Target, an HTH arsR-type domain-containing protein from Bacteria candidate phyla: MKCTQKSDLESISNILTIVSQPNRLQIICLLNKGELCVCKITDALDLKQNLISHHLNLLKNIGLLNTRREGKNIFYSLDKATYKIFQKNIKNIFSL
Starting antibody Fv, VH then VL: VH: EVQLVESGGGLVKPGGSLKLSCAASGFTLSISIMSWVRQTPEKRLEWVAMIYILYNYIYYPDSVKGRFTISRDNAKNTLYLQMSSLRSEDTAMYYCARTGSYGAMDYWGQGTLVTVSS VL: DIQMTQSPASQSASLGESVTITCLASQTIGRYLAWYQQKPGKSPQLLIYAANNLADGVPSRFSGSGSGTKFSFKISSLQAEDFVSYYCQQSEELPLTFGGGTKLEIK

Predicted starting complex, target first:
């Protein structure tokens, strides 16, 4: 990512806007340890399920989350490849 | 619903160039992860390009790096593959595909045939 | 690069039988493994993702198992339309790589 390229800055800005919301940061933090079902995420954040589902969809739409079904449960996890690309973009912007 | 339609295949001589198109409908290309995959006459599947469009990240395997260029026009909801310095081993059916959860390609186009022959 | 070794390359079976196809990854890929079906003259179609999760609309006679390096794909009670080709694919790391394919033929 090149800081002098406007399209690269707009791309990371859009991604950061989605990620920076406190509930979405909490979801990412919870999923660092592995996959969780929606029920466990809902319990951990103590929020209405509709709001949790909204946050999960936003994160999924930027490619950060995987989903899979097991029985009646839907499990979410961080997508390994996309998360590495996201981390690289953050590292480059902040010179880490 | 979701549709991917490839075009632009044909017969080309070694060393030539060809540009493939993939028209997408039923989803927004600009936030998608997209691939080009080819199938050789021996029926082997080989991934040849990937773009994480939202992240502006592009990856090519060594077999095509420097010869193939993936690109998109988000306004037209269309993905492209520019191929140059074509070789006989590039002869294949070329598919575009959308990548879903766990890197699985959940939608594929019908393919467009590229034949590289003297 | 992660190499996917798929076996067998071809297999004959009768209607109503069950078959198992195997993929071995050259290094651990967790559950980042997909299975595709390809009918003659058609593009591949996703059957299974994340090693054992059926894609939408896929009949329950298809199943997948395994994690890490060894993965199995099973078709129970073979139907006439199942005698086509199958491929595995890893997505743990780039470049994405496919198994060599298995052609299933009717006896």
């Amino acid at each position: 990512m090149k800081c002098t390229q406007k399209s690269d800055l707009e791309s990371i800005s859009n991604i950061l806007t989605i990620v920076s919301q406190p509930n979405r940061l909490q979801i990412i933090c919870l999923l660092n340890k592995g996959e969780l079902c929606v029920c466990k995420i809902t319990d951990a954040l103590d929020l209405k399920q509709n709001l949790i589902s909204h946050h999960l969809n936003l994160l999924k739409n930027i490619g950060l989350l995987n989903t899979r079904r097991e029985g009646k449960n839907i499990f979410y996890s961080l997508d390994k490849a996309t998360y590495k690309i996201f981390q690289k973009n953050i590292k480059n912007i902040f010179s880490l | 619903e979701v549709q991917l339609v490839e075009s632009g295949g044909g017969l080309v001589k070694p060393g030539g160039s060809l540009k493939l198109s993939c028209a997408a409908s039923g989803f927004t290309l600009s936030i998608s992860i997209m691939s080009w995959v080819r199938q050789t006459p021996e029926k082997r599947l080989e991934w040849v390009a990937m773009i994480y469009i939202l992240y502006n990240y592009i990856y090519y395997p060594d077999s095509v790096k420097g010869r193939f260029t993936i690109s998109r026009d988000n306004a037209k909801n269309t993905l492209y593959l520019q191929m140059s310095s074509l070789r006989s081993e590039d002869t294949a059916m070329y598919y575009c595909a959308r990548t879903g959860s766990y890197g699985a390609m959940d939608y594929w186009g019908q393919g467009t045939l590229v034949t590289v022959s003297s | 690069d992660i190499q996917m070794t798929q076996s067998p390359a071809s297999q004959s079976a009768s209607l109503g039988e069950s078959v198992t196809i195997t993929c071995l990854a050259s290094q651990t890929i967790g559950r980042y493994l997909a299975w595709y079906q390809q009918k003659p003259g058609k593009s591949p179609q996703l059957l299974i993702y994340a090693a054992n999760n059926l894609a939408d609309g896929v009949p329950s006679r298809f199943s997948g198992s395994g994690s890490g390096t060894k993965f199995s794909f099973k078709i129970s009670s073979l139907q006439a339309e199942d005698f086509v080709s199958y491929y595995c694919q890893q997505s743990e790391e780039l470049p994405l790589t496919f198994g060599g394919g298995t052609k299933l033929e009717i006896k």

Proteins of the ArsR family are typically DNA-binding transcription regulators. The site considered here combines helices, strands and loops. Its greasy part comes from target residues Ile15, Ile18, Ile62, Ile85 and Phe86. Around these lie polar and charged neighbours: Arg68, Arg69, Lys80 and Lys88 are positive, while Asp8 and Asp79 are negative. VH covers the greasy part and reaches the strand around Asn66 and Thr67; VL sits mostly over Arg68 and Lys80. Residues are numbered sequentially along each chain, not by an antibody scheme.

Every structure and every verdict below is computed, not measured: complexes are modelled, and binding is judged from how their interfaces score. Each mutant is compared with the working design, the best found up to that point.

Problem: Ser101 sits in CDR-H3 of VH, a small polar residue near the target's strand. What happens on the change Ser101 to Met?

Solution: The mutant is predicted to bind far worse, so the working design keeps Ser101. Serine touches Asn66 of the target and its side chain hydrogen-bonds to the backbone of Thr67. With methionine, the model settles on no reliable placement, so no new contacts can be read. A likely reason is that methionine's longer, nonpolar side chain cannot replace serine's hydrogen bond.

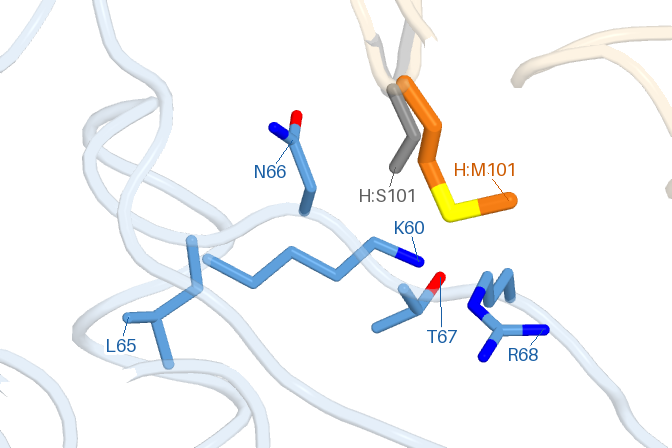
VH Ser101 to Met, with the old side chain gray, the new one orange and target residues including Asn66 and Thr67 blue. These views use one predicted model apiece and draw its polar contacts as dashes; the description keeps to bonds found in a majority of the models.

Problem: Tyr55 is in CDR-H2 of VH. How does the interface take the change Tyr55 to Arg?

Solution: It ranks far worse, and Tyr55 stays. The tyrosine lies against Ile15 of the target and hydrogen-bonds through its side chain to the backbone of Ile62. The arginine mutant gives no trustworthy pose to compare. Presumably a charged side chain is a poor substitute for an aromatic ring beside isoleucine.

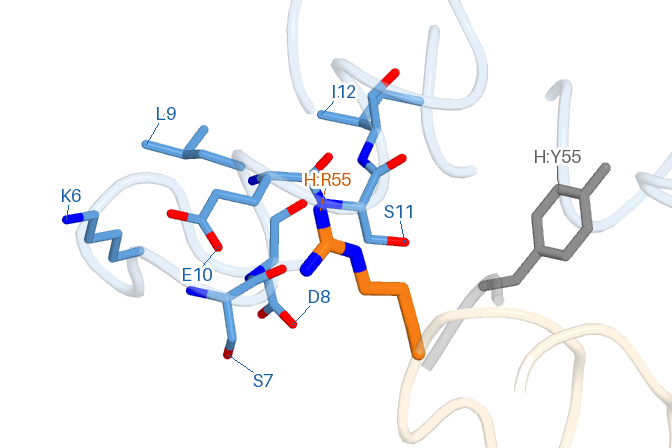
VH Tyr55 to Arg, laid onto the earlier pose, with target residues Ser7 to Ile12 among those drawn.

Problem: On the light chain, Asn53 belongs to CDR-L2. What does the change Asn53 to Arg do?

Solution: By the score this mutant is far inferior, and the working design retains Asn53. The asparagine rests on Arg68 of the target, and its side chain hydrogen-bonds to the backbone of Arg69. Once arginine replaces it, the predicted arrangement is too uncertain to interpret. The probable trouble is charge: a positive side chain arrives where the target already has two arginines.

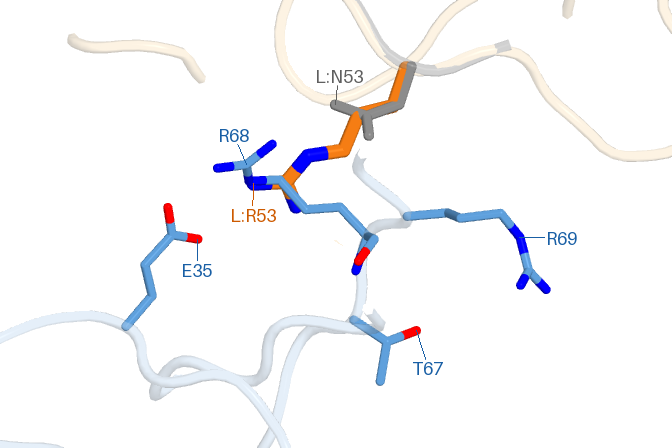
VL Asn53 to Arg, laid onto the earlier pose, near target residues Thr67, Arg68 and Arg69.

Problem: Tyr57 is another CDR-H2 residue of VH. What follows from the change Tyr57 to Glu?

Solution: This mutant is predicted to bind better and becomes the working design. The old tyrosine touches only Ile85 of the target. The glutamate keeps that contact, adds one with Lys88 and forms a salt bridge with it. Elsewhere, VH Tyr59 gains contact with Ile85, while VL Tyr32 loses a hydrogen bond to the backbone of Lys80. The opposite charges of Glu57 and Lys88 may help, but this comparison cannot separate gaining glutamate from losing tyrosine.

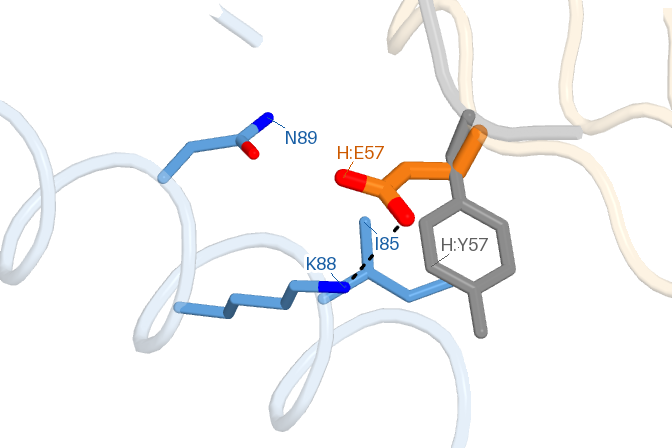
VH Tyr57 to Glu, with target residues Ile85, Lys88 and Asn89.

Problem: Leu54 of VH, also in CDR-H2, is a mid-sized greasy residue. Does a larger one serve as well, in the change Leu54 to Trp?

Solution: No; the mutant ranks worse, and Leu54 is kept. Leucine touches Ile15 and Ile62 of the target, and its backbone hydrogen-bonds to Ser11. Tryptophan preserves the backbone bond and the Ile62 contact but exchanges Ile15 for Asn14. VH Glu57 also loses its packing against Lys88, despite new contacts from VH Tyr55 to Ser11 and from VL Tyr32 and Glu92 to Lys80. Perhaps tryptophan is simply too bulky to keep leucine's fit among the isoleucines.

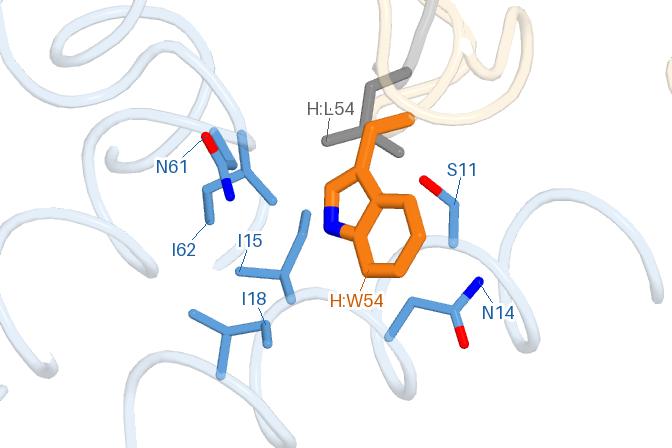
VH Leu54 to Trp, with target residues Ser11, Asn14, Ile15 and Ile62 among those drawn.

Problem: Return to VH Tyr55, now in the design carrying Glu57. What does the change Tyr55 to Asp bring?

Solution: A large loss: the change is predicted to diminish binding severely, and it is not carried forward. In this design Tyr55 touches Ile15, Thr82, Ile85 and Phe86 of the target, as well as hydrogen-bonding to the backbone of Ile62. No dependable pose emerges for the aspartate. A small, negatively charged side chain is probably ill suited to such greasy surroundings.

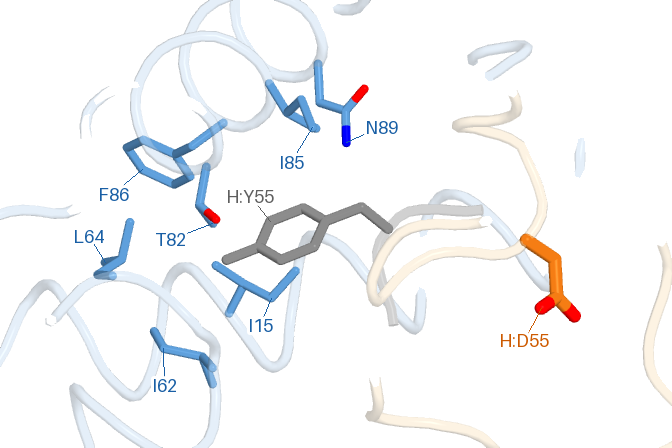
VH Tyr55 to Asp, laid onto the earlier pose, with target residues Ile15, Ile62, Ile85 and Phe86 among those drawn.

Problem: Histidine is aromatic, like tyrosine. Is that enough to support the change Tyr55 to His in VH?

Solution: Apparently not, since the mutant is far inferior by the score and Tyr55 remains. The contacts at stake are the same: Ile15, Thr82, Ile85, Phe86 and the backbone of Ile62. The histidine version again lacks a pose firm enough to show what replaces them. Histidine's smaller, more polar ring may not cover the greasy surface as tyrosine does.

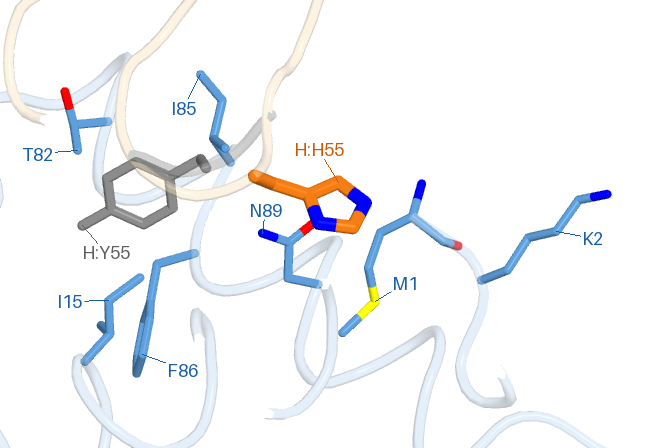
VH Tyr55 to His, laid onto the earlier pose, with target residues Ile15, Thr82, Ile85 and Phe86 among those drawn.

Problem: Glu57 of VH forms a salt bridge. How much depends on it, if the change is Glu57 to Ala?

Solution: Little, it seems: the mutant ranks about level with the working design, which keeps Glu57. Glutamate touches Ile85 and Lys88 of the target and pairs with Lys88; alanine makes no steady contact at all. The lost salt bridge therefore has no visible cost in the ranking. One inference is that Lys88, being charged, is comfortable in water without a partner.

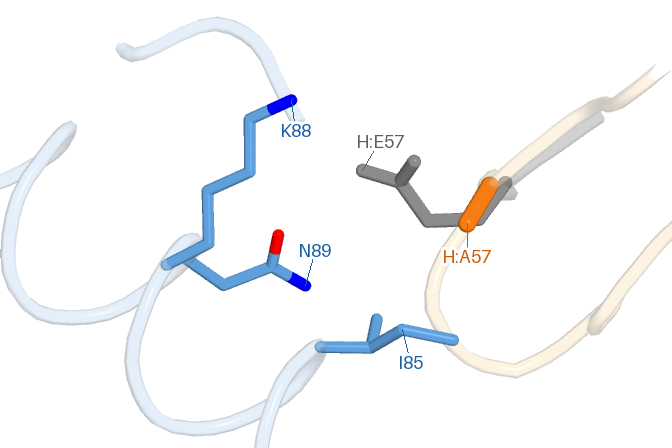
VH Glu57 to Ala, with target residues Ile85, Lys88 and Asn89.

Problem: Tyr52 opens the run of CDR-H2 contacts in VH. What is the effect of the change Tyr52 to Gln?

Solution: The prediction is far worse binding, so Tyr52 stays. Its ring lies against Ile85 of the target. The glutamine mutant yields no pose worth reading in detail. Glutamine is polar and has no ring, which plausibly makes it a weak partner for isoleucine.

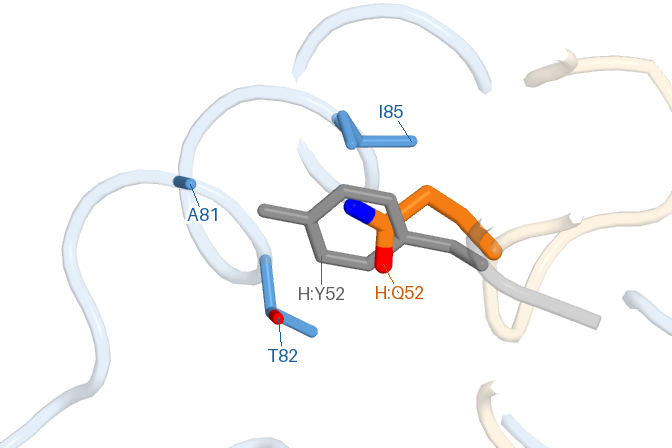
VH Tyr52 to Gln, with target residues Ala81, Thr82 and Ile85.

Problem: Serine keeps a hydroxyl group but has no ring. Can VH manage with the change Tyr55 to Ser?

Solution: It ranks far worse, and the tyrosine is retained. Tyr55 still has its four side-chain neighbours, Ile15, Thr82, Ile85 and Phe86, plus the hydrogen bond to the backbone of Ile62. For serine the modelled placement is again unreliable. The likeliest shortfall is size, because serine has far too little surface to cover those neighbours.

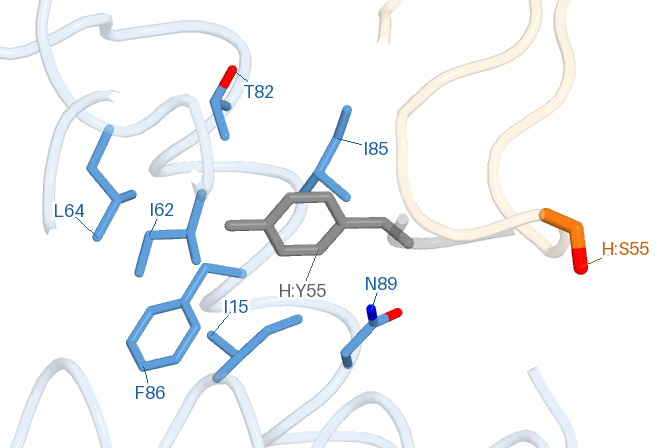
VH Tyr55 to Ser, laid onto the earlier pose, with target residues Ile15, Ile62, Thr82, Ile85 and Phe86 among those drawn.

Problem: At VH position 101, in CDR-H3, consider a polar replacement: Ser101 to Asn. Where does it rank?

Solution: It ranks better, and Asn101 joins Glu57 in the working design. Serine touches Asn66 and hydrogen-bonds to the backbone of Thr67 in the target. Asparagine gives up the Asn66 contact, keeps the backbone bond and adds a hydrogen bond to the Thr67 side chain. VL Tyr32 and Glu92 gain contacts with Lys80, while VH Glu57 loses packing on Lys88 and VL Tyr49 loses Arg68. Asparagine's extra hydrogen-bonding capacity is a reasonable explanation, though the distant shifts may contribute.

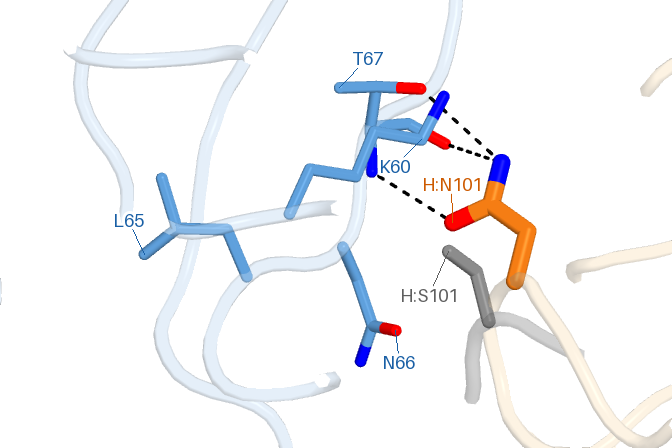
VH Ser101 to Asn, with target residues Asn66 and Thr67 among those drawn.

Problem: Aspartate carries the same charge as glutamate on a shorter side chain. What does the change Glu57 to Asp do in VH?

Solution: The mutant is predicted to bind worse, and Glu57 is kept. Yet both residues touch Ile85 and both form the salt bridge with Lys88 of the target. The only listed loss is elsewhere, where VH Ile31 no longer touches Asn61. These contacts do not really explain the drop.

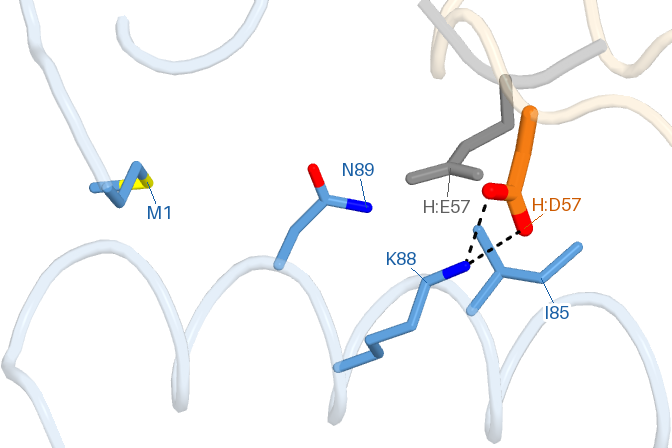
VH Glu57 to Asp, with target residues Ile85 and Lys88 among those drawn.

Problem: VL Asn53 has a close, slightly longer relative. What comes of the change Asn53 to Gln?

Solution: Nothing much; the ranking is about the same, and Asn53 remains. Glutamine still rests on Arg68 and hydrogen-bonds to the backbone of Arg69, just as asparagine does, although VH Tyr102 loses its contact with Arg68. Both side chains are neutral amides, which probably makes them interchangeable here.

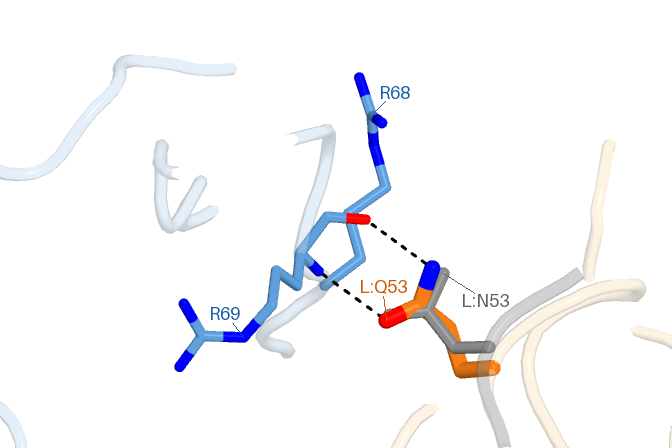
VL Asn53 to Gln, with target residues Arg68 and Arg69.

Problem: Gly103 of VH, in CDR-H3, has no side chain and only grazes the target's Asp79. What if the change is Gly103 to Lys?

Solution: The change is predicted to boost binding, and Lys103 enters the working design beside Glu57 and Asn101. Lysine forms a salt bridge with Asp79 and a hydrogen bond to Thr82. VH Leu54 also reaches Asn14, and VL Tyr32 now hydrogen-bonds to Asp79. In exchange, Asn101 loses its bond to the Thr67 side chain, VH Tyr102 its bond to Ser77, and VL Tyr32 its bond to the Lys80 backbone. The attraction between lysine and aspartate likely outweighs these losses.

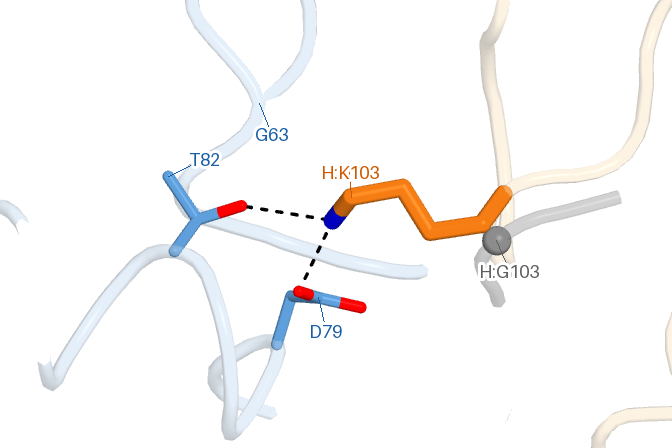
VH Gly103 to Lys, with target residues Gly63, Asp79 and Thr82.

Problem: Next to it in CDR-H3 is VH Tyr102. How does the design fare after the change Tyr102 to Ser?

Solution: Far worse, according to the prediction, so Tyr102 is retained. Tyrosine touches Asn66, Thr67 and Arg68 of the target, and its backbone hydrogen-bonds to Asn66. Serine keeps only that backbone bond. VH Asn101 regains its Thr67 side-chain bond, but VL Arg31 leaves Arg68 and VL Tyr32 loses its bonds to Asn66 and Asp79. The missing bulk of the ring is the probable cause.

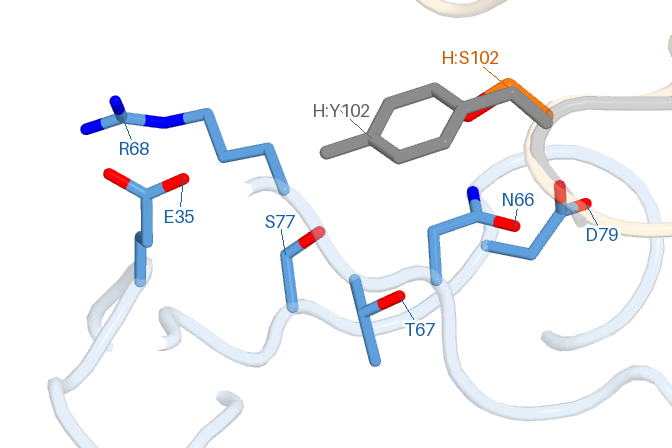
VH Tyr102 to Ser, with target residues Asn66, Thr67, Arg68 and Asp79 among those drawn.

Problem: VL Tyr32 lies in CDR-L1 and hydrogen-bonds to two target residues. What does the change Tyr32 to Lys cost?

Solution: Almost nothing by the ranking, which comes out about even; the working design keeps Tyr32. The tyrosine's bonds go to Asn66 and Asp79, and lysine makes no steady contact in their place. Why losing both bonds carries no penalty is not clear from the contacts.

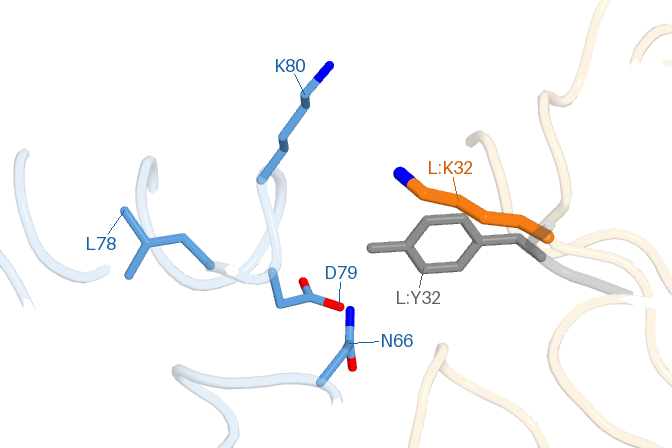
VL Tyr32 to Lys, with target residues Asn66, Leu78, Asp79 and Lys80.

Problem: With Lys103 now present, does VL respond differently to the change Asn53 to Gln?

Solution: No, the mutant again ranks about the same, and Asn53 stays. Glutamine holds on to Arg68 and the backbone bond to Arg69, and adds contact with the Arg69 side chain. VH Tyr102 once more loses Arg68. The similar chemistry of the two amides still seems the simplest reading.

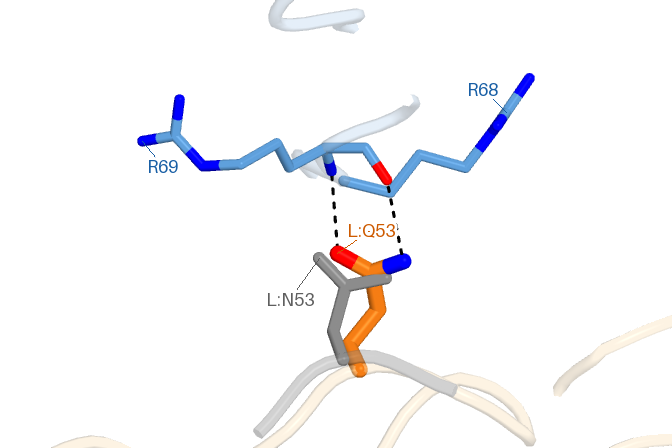
VL Asn53 to Gln in the design carrying Lys103, with target residues Arg68 and Arg69.

Problem: What if the greasy Leu54 of VH becomes charged, in the change Leu54 to Lys?

Solution: The mutant is far inferior by the score, and Leu54 is kept. Leucine touches Asn14, Ile15, Ile18 and Ile62 of the target, and its backbone bonds to Ser11. Lysine holds no steady contact, and the whole pose shifts. VH Tyr55 moves off Thr82, Ile85 and Phe86 and onto Ile62; VH Tyr52 gains a hydrogen bond to Thr82, and VH Glu57 reaches Ser11. A charged side chain is presumably unwelcome among the isoleucines.

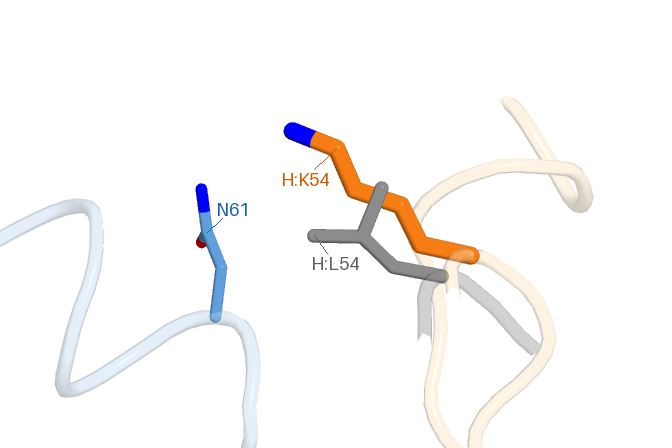
VH Leu54 to Lys, with the old binder laid onto the new pose and target residue Asn61 drawn.

The best design overall is therefore the one with three VH changes, Tyr57 to Glu, Ser101 to Asn and Gly103 to Lys, and it ranks far better than the start: VH: EVQLVESGGGLVKPGGSLKLSCAASGFTLSISIMSWVRQTPEKRLEWVAMIYILYNEIYYPDSVKGRFTISRDNAKNTLYLQMSSLRSEDTAMYYCARTGNYKAMDYWGQGTLVTVSS VL: DIQMTQSPASQSASLGESVTITCLASQTIGRYLAWYQQKPGKSPQLLIYAANNLADGVPSRFSGSGSGTKFSFKISSLQAEDFVSYYCQQSEELPLTFGGGTKLEIK

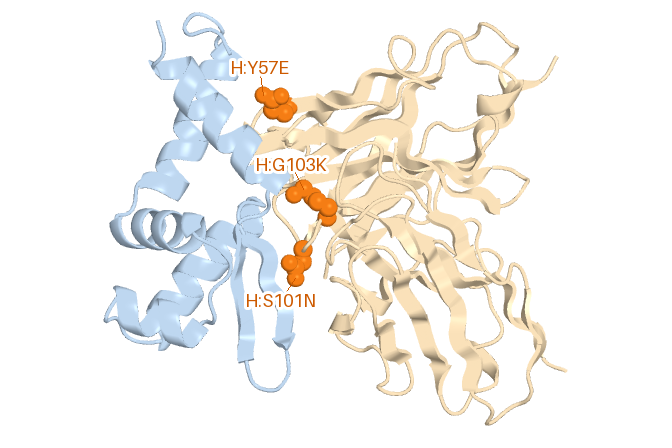
The whole final complex, target pale blue and binder pale orange, with the changed side chains as orange spheres.

What, then, does this target want from a binder? The predictions favor a greasy, aromatic CDR-H2 in VH. Tyr55 is the strictest position: arginine, aspartate, histidine and serine all rank far worse, so neither a ring alone nor a hydroxyl alone suffices. Tyr52 also looks best left aromatic against Ile85, though only glutamine is tried there. Position 54 favors leucine among Ile15, Ile18 and Ile62; tryptophan ranks worse and lysine far worse.

In CDR-H3, position 101 favors a polar side chain that can bond to Thr67, asparagine above serine, and methionine is best avoided. Tyr102 appears to need its bulk over Asn66, Thr67 and Arg68. At position 103, a positive side chain suits Asp79, although other contacts shift along with it.

Position 57 calls for caution. Glutamate ranks above tyrosine, but alanine matches glutamate and aspartate falls behind, so the salt bridge with Lys88 is not shown to be the source of the gain.

On VL, position 53 accepts asparagine or glutamine beside Arg68 and Arg69, while arginine there is predicted to be costly. Position 32 tolerates lysine in place of tyrosine, so its hydrogen bonds look dispensable. In short, the predictions favor large aromatic and greasy side chains over the isoleucines, polar ones at Thr67, a positive one at Asp79, and no added positive charge beside the arginines.